Substitutions in a nanobody against a Myxococcia transcriptional activator domain protein

The target is a bacterial transcriptional activator domain-containing protein from Myxococcia.

Target sequence: MRTERVFDMWRRGEVTLAELRGITPAEMEAARAAAGKLMQAGALREAEEILAGLALYDPFQSATWRLLEDLYRRRGNLESARLFCDIGRAVA

Starting nanobody, numbered sequentially along the chain: DVQLQASGGGSVQAGGSLRLSCVASQNISSLNAMGWYRQVPGSQRERVALIVLGRIKYAGSVEGRFTISRDNAKNSIYLQMNNLKPEDSAVYYCRADLGRPYWGQGTQVTVSS

All structures and changes in binding described here are computed predictions, not measurements.

1. The first mutant is L31->Y in the binder's CDR1, where the leucine has no consistent contact with the target. With L31->Y applied, binding is presumably maintained. The tyrosine finds no partner either, so its larger ring probably has nothing to work with. Elsewhere, binder R55 loses a hydrogen bond to the backbone of target V15, at no apparent cost. The starting sequence remains the working design.

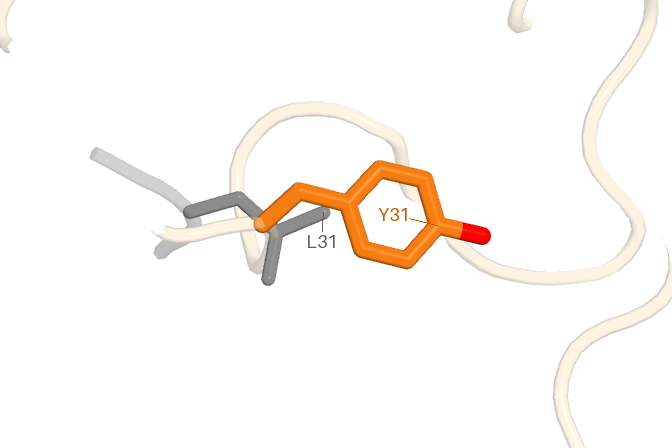
L31->Y with no target residue near enough to draw; in the close-ups, old side chains are gray, new ones orange and target residues blue. Throughout, dashed lines are the polar contacts of just the one model drawn; a bond that most other predictions lack is treated as absent in the text.

2. G99->R replaces a CDR3 glycine that only grazes target R82 and D86. Once this variant is adopted, the binder is predicted to hold the target more loosely. The arginine makes a backbone hydrogen bond to target R89, but its positive charge ends up near that of R82, and binder D97 loses its contact with D86. Repulsion is a likely cause, perhaps along with the loss of glycine's backbone freedom. G99 stays.

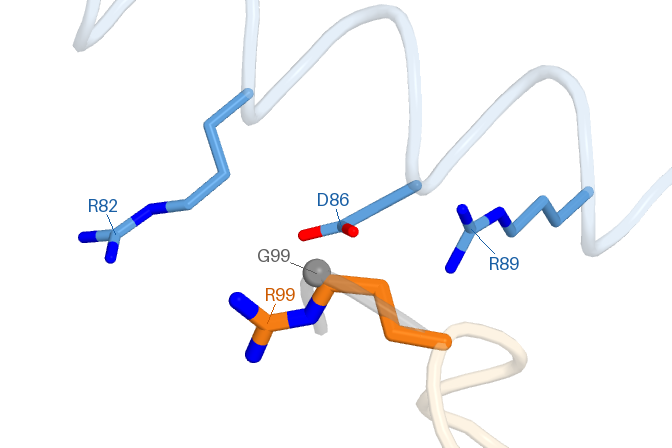
G99->R with target R82, D86 and R89, the old binder overlaid on the new pose.

3. L53->N changes a CDR2 leucine that rests against target P59 and W65. Relative to the working design, this is predicted to be a poorer binder. The asparagine makes no lasting contact, while binder N32 comes away from target I87 and binder V52 from P59. Proline and tryptophan rings offer a largely nonpolar surface, which a leucine can cover and a small polar amide probably cannot. The leucine is kept.

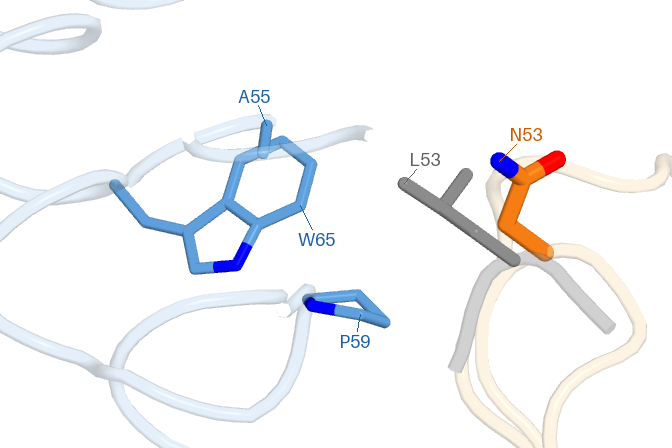
L53->N beside target A55, P59 and W65.

4. K57->V affects a CDR2 lysine that lies against target F60. With this substitution, binding is presumably much reduced. The mutant cannot be placed on the target with any confidence, so there are no new contacts to interpret. Lysine can lay its flexible chain along an aromatic ring, and a valine, branched right next to the backbone, may fit that spot badly, but this is conjecture. K57 stays.

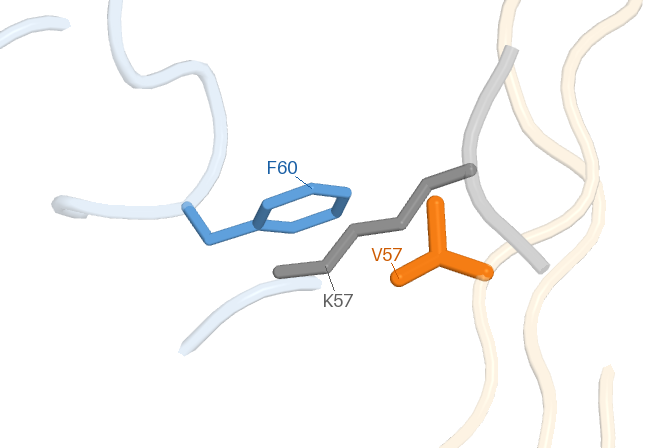
K57->V next to target F60.

5. This mutant combines L50->N and G54->A in CDR2 with D97->E and R100->P in CDR3. L50 sits against target F60 and V91, and D97 against D86, while G54 just brushes G13 and R100 just brushes D86. Once these are adopted, the binder is expected to bind far more loosely. No reliable bound arrangement emerges. Putting a polar residue between F60 and V91 is a plausible problem, as is constraining CDR3 with another proline, but the blame cannot be divided among the substitutions. None is kept.

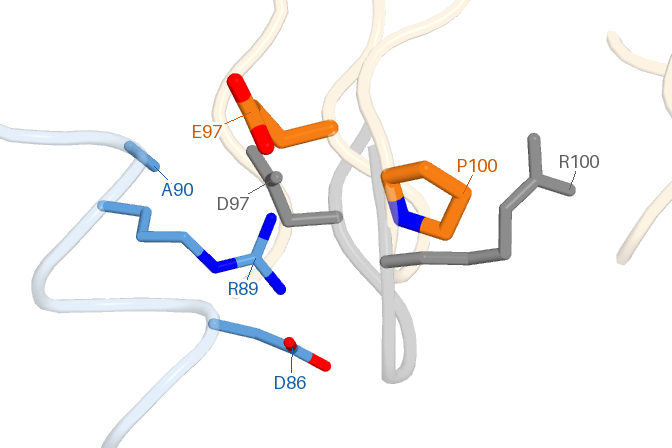
D97->E and R100->P with target D86, R89 and A90.

6. V52->F alters a CDR2 valine in contact with target P59 and F60. Compared with the working design, it is predicted to make a poorer binder. The phenylalanine reaches P59, W65, I87 and V91 but no longer F60, and the contacts of binder N32 with I87 and binder D97 with D86 disappear. The ring seems to gain its wider reach by displacing its neighbors, so more hydrophobic bulk need not mean a better fit. Valine stays.

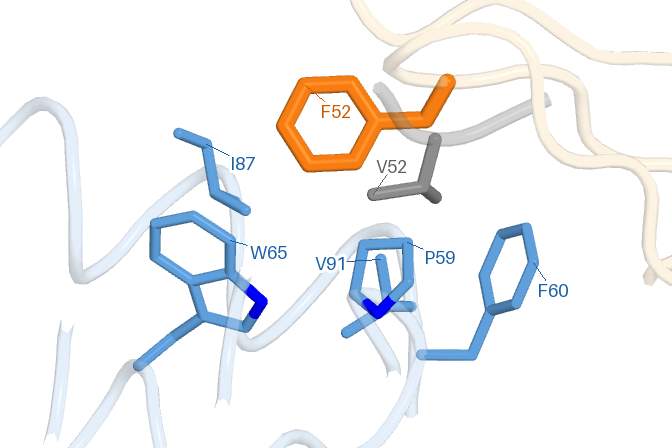
V52->F among target P59, F60, W65, I87 and V91.

7. L98->D is in CDR3, where the leucine makes only glancing contact with target D86. With L98->D applied, binding is presumably reduced. The aspartate merely skims target L83, and the contacts offer no clear explanation. An extra negative charge in a loop that passes D86 could be unfavorable, though no close charge clash appears. The working design is unchanged.

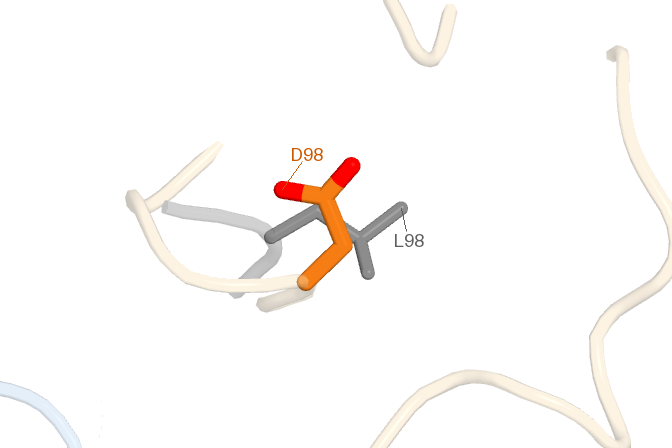
L98->D, the old binder overlaid on the new pose, with no target residue near enough to draw.

8. Here R55->F and K57->N in CDR2 come with L98->S and R100->K in CDR3. R55 hydrogen-bonds to the backbone of target W10 and V15 and lies on P59 and F60. K57 touches F60, while L98 and R100 graze D86. Once this variant is adopted, the binder is predicted to bind about as before. F55 trades the hydrogen bonds for packing against W10, P59 and F60, N57 still touches F60, and S98 and K100 stay peripheral. Binder V52 and L53 pick up target I87, but V52 leaves P59 and binder I56 loses its backbone hydrogen bond with target G13. Gains and losses may cancel. At least in this combination, position 57 does not need a positive charge. The set is not carried forward.

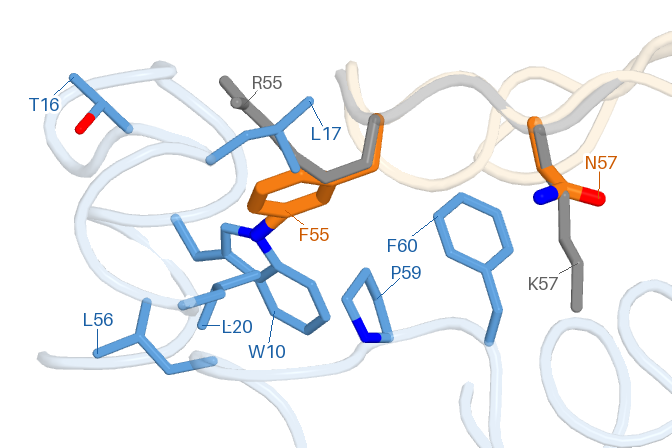
R55->F and K57->N, the old binder overlaid on the new pose, with target residues including W10, L56, P59 and F60.

9. R55->F is now combined with L98->V, R100->G and P101->A in CDR3. R55 has the backbone hydrogen bonds and ring contacts just described, L98 and R100 lightly touch target D86, and P101 has no regular partner. Relative to the working design, this combination is predicted to give a better binder. F55 lies on target P59 and F60, V98 still only grazes D86, and A101 brushes R89. G100 forms a backbone hydrogen bond to D86. Binder N32 moves from I87 to hydrogen-bond with D86 too, and binder V52 swaps P59 for I87. A slimmer, more flexible CDR3 may settle closer to this target helix, although no single substitution can be credited. This mutant becomes the working design.

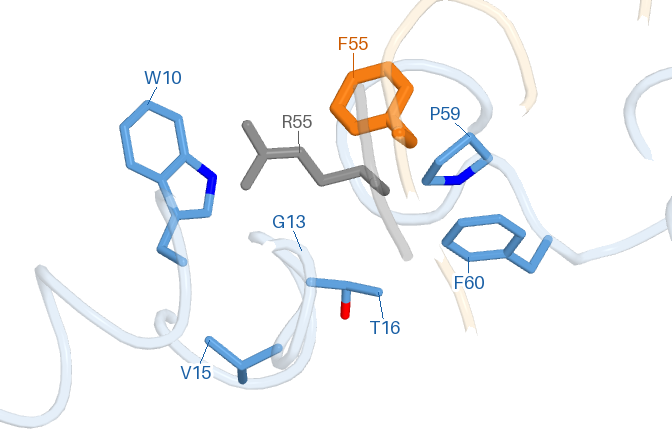
R55->F with target W10, G13, V15, T16, P59 and F60.

10. D97->E lengthens a CDR3 aspartate that now forms a salt bridge with target R89 and touches D86, despite their like charges. With this substitution, binding is presumably reduced. The glutamate keeps the salt bridge, remains near D86 and adds packing against R89 and A90. However, binder N32 loses its hold on D86 and framework R47 loses contact with target V91, which binder V52 now touches. The extra methylene probably nudges the surrounding interface out of place. D97 is kept.

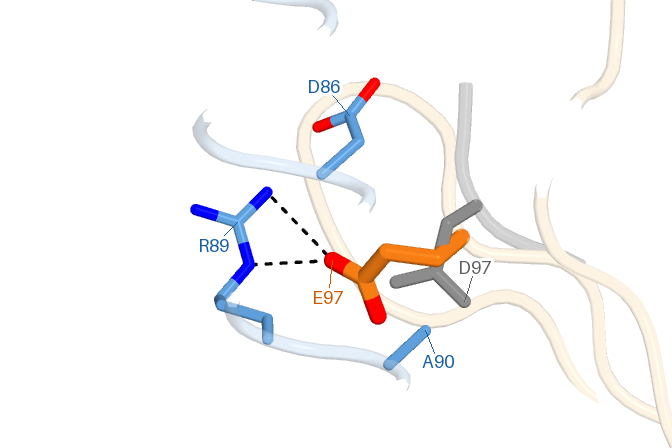
D97->E beside target D86, R89 and A90.

11. F55->L replaces the CDR2 ring lying on target P59 and F60. Once this variant is adopted, the binder is expected to bind much as before. The leucine keeps P59 and exchanges F60 for W10. This suggests that the site needs some nonpolar cover but not specifically an aromatic ring. With no clear gain, F55 stays.

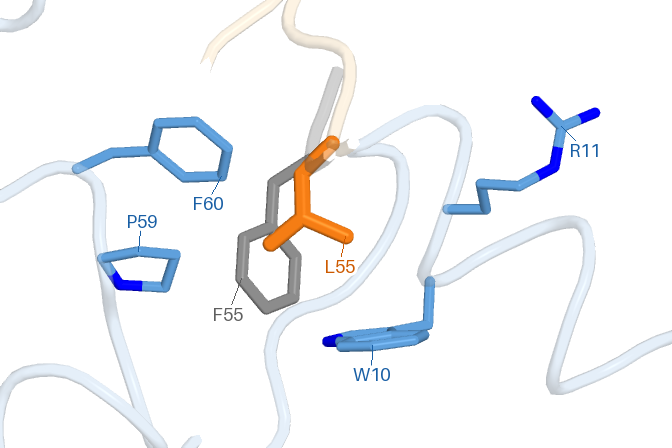
F55->L with target W10, R11, P59 and F60.

12. S30->P changes a CDR1 serine that has no steady contact with the target. Against the working design, it is predicted to make a better binder. The proline has no steady contact either, but other residues shift. Binder L31 now rests on target L83, D97 reaches A90, and G100 gains a backbone hydrogen bond to R89, while N32 gives up L83 and D86. The effect looks indirect: proline restricts the backbone and may favor a loop shape that suits the helix. P30 joins the working design.

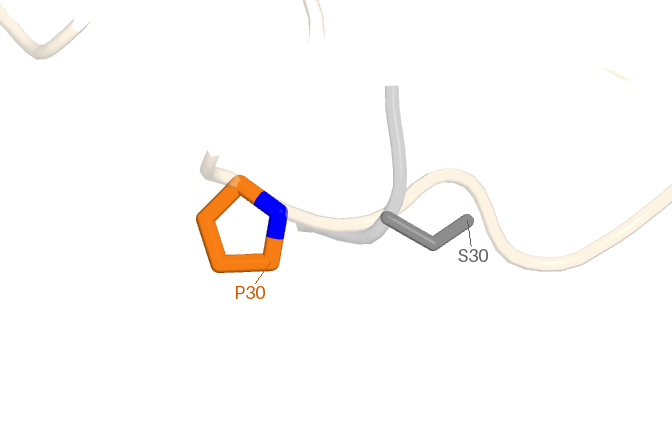
S30->P, the old binder overlaid on the new pose, with no target residue near enough to draw.

13. V98->L restores the original CDR3 residue in place of a valine that just skims target D86 and R89. With V98->L applied, binding is presumably greatly reduced. The leucine only grazes D86, binder G100 loses its backbone hydrogen bond to R89, and binder V52 moves from target F60 to I87. Such light direct contact hardly accounts for so large a drop. Valine may instead support the shape of the remodeled CDR3, so a marginal contact can still be an important position. V98 stays.

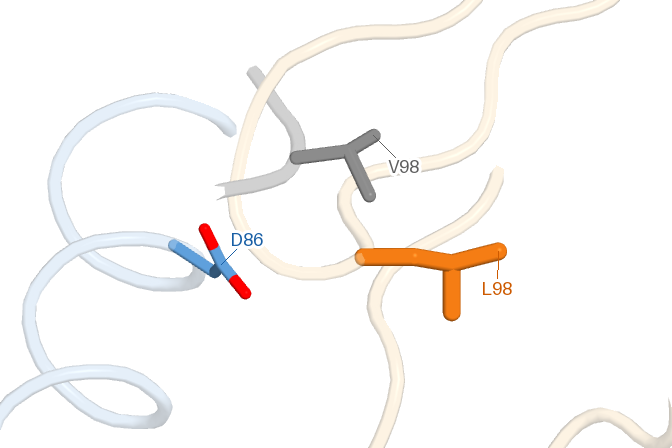
V98->L near target D86.

14. A33->P is in CDR1, where the alanine makes only faint contact with target A90. Once this variant is adopted, the binder is predicted to bind more tightly. The proline ring fits against target D86, I87 and A90, and binder N32 regains its hydrogen bond to D86. Those target residues lie together on one face of a helix, and the compact ring probably fills the space over them while steadying the loop. P33 enters the working design.

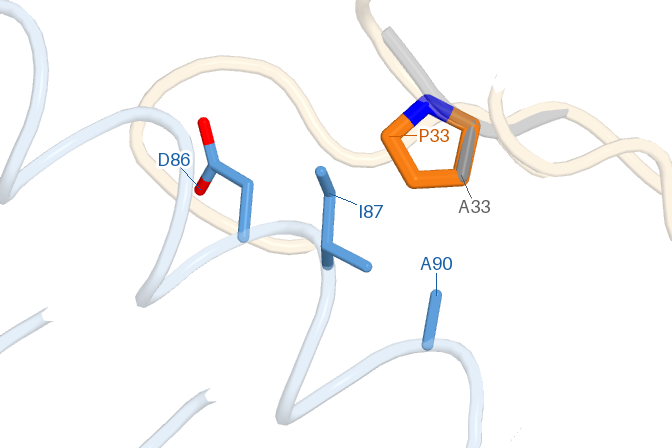
A33->P with target D86, I87 and A90, the old binder overlaid on the new pose.

15. This mutant carries V52->L, L53->F and F55->Y in CDR2, plus R95->S in CDR3. V52 touches target F60, L53 touches W65 and I87, F55 touches P59 and F60, and R95 sits near the like-charged R89. Relative to the working design, the set is predicted to make a far poorer binder. L52 adds P59 and I87, F53 keeps the same partners, and Y55 adds a hydrogen bond to the backbone of target L56. S95 is out of contact, and binder I56 regains its backbone bond with target G13. Yet binder N32 and P33 both lose D86. The enlarged CDR2 may lever CDR1 off the helix, or R95 may have a structural role; this mutant cannot separate the two. None of the substitutions is retained.

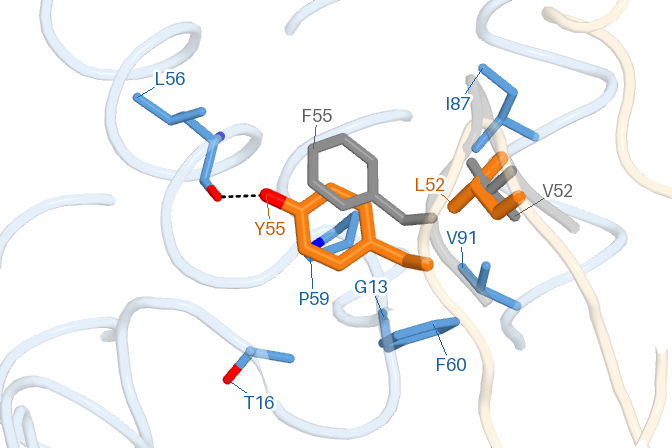
F55->Y and V52->L with target G13, T16, L56, P59, F60, I87 and V91.

16. L50->F changes a CDR2 leucine nestled against target F60, A90 and V91. With this substitution, binding is presumably reduced. The phenylalanine keeps F60 and V91 but loses A90, while binder V52 picks up V91. A flat, rigid ring probably follows this surface less closely than leucine does. L50 stays.

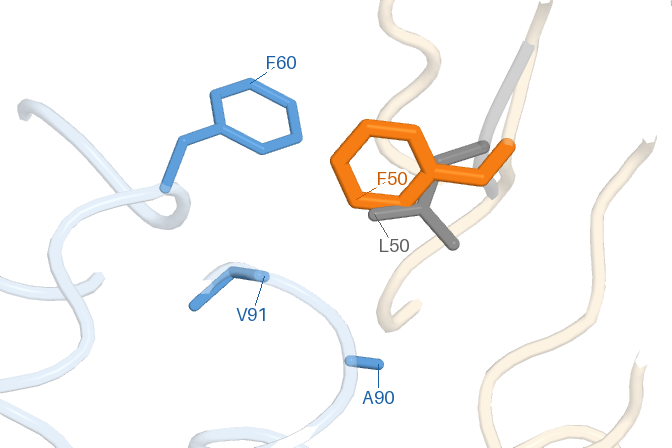
L50->F beside target F60, A90 and V91.

The best design overall is mutant 14, which carries S30->P, A33->P, R55->F, L98->V, R100->G and P101->A. It has a confidently modeled interface and is predicted to bind far better than the starting nanobody.

Final sequence: DVQLQASGGGSVQAGGSLRLSCVASQNISPLNPMGWYRQVPGSQRERVALIVLGFIKYAGSVEGRFTISRDNAKNSIYLQMNNLKPEDSAVYYCRADVGGAYWGQGTQVTVSS

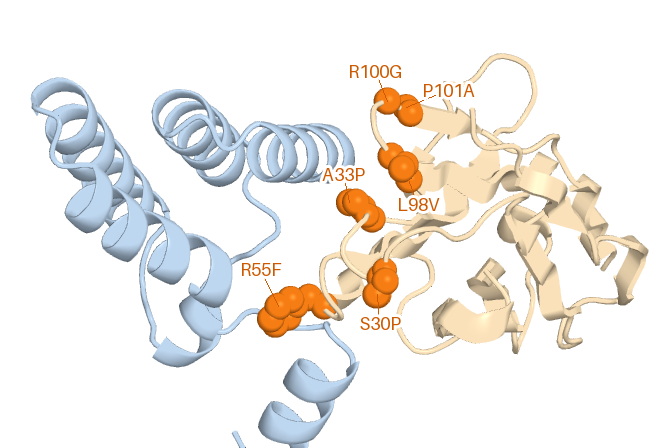
The whole final complex, with the target pale blue, the binder pale orange and the side chains that differ from the start as orange spheres.

On the target's nonpolar patch of P59, F60, W65, I87 and V91, the predictions favor medium-sized aliphatic side chains: binder L50, V52 and L53. Position 55 takes phenylalanine or leucine about equally well, and K57 lies along F60. Framework R47, never varied, hydrogen-bonds to the backbone of target A90 and A92.

Along the target helix from L83 to A90, they favor compact residues and backbone hydrogen bonds. In CDR1, binder L31 covers L83, N32 bonds to D86 and P33 fits against D86, I87 and A90, with P30 apparently shaping the loop. In CDR3, the short D97 pairs with target R89, V98 seems to support the loop, and the backbones of G99 and G100 bond to D86, with G100 also reaching R89.

The predictions argue against phenylalanine at 50 or 52, asparagine at 53, valine at 57, glutamate at 97, arginine at 99, and aspartate or a return to leucine at 98. Larger side chains that add contacts repeatedly fare worse when neighboring binder residues lose their hold on target D86.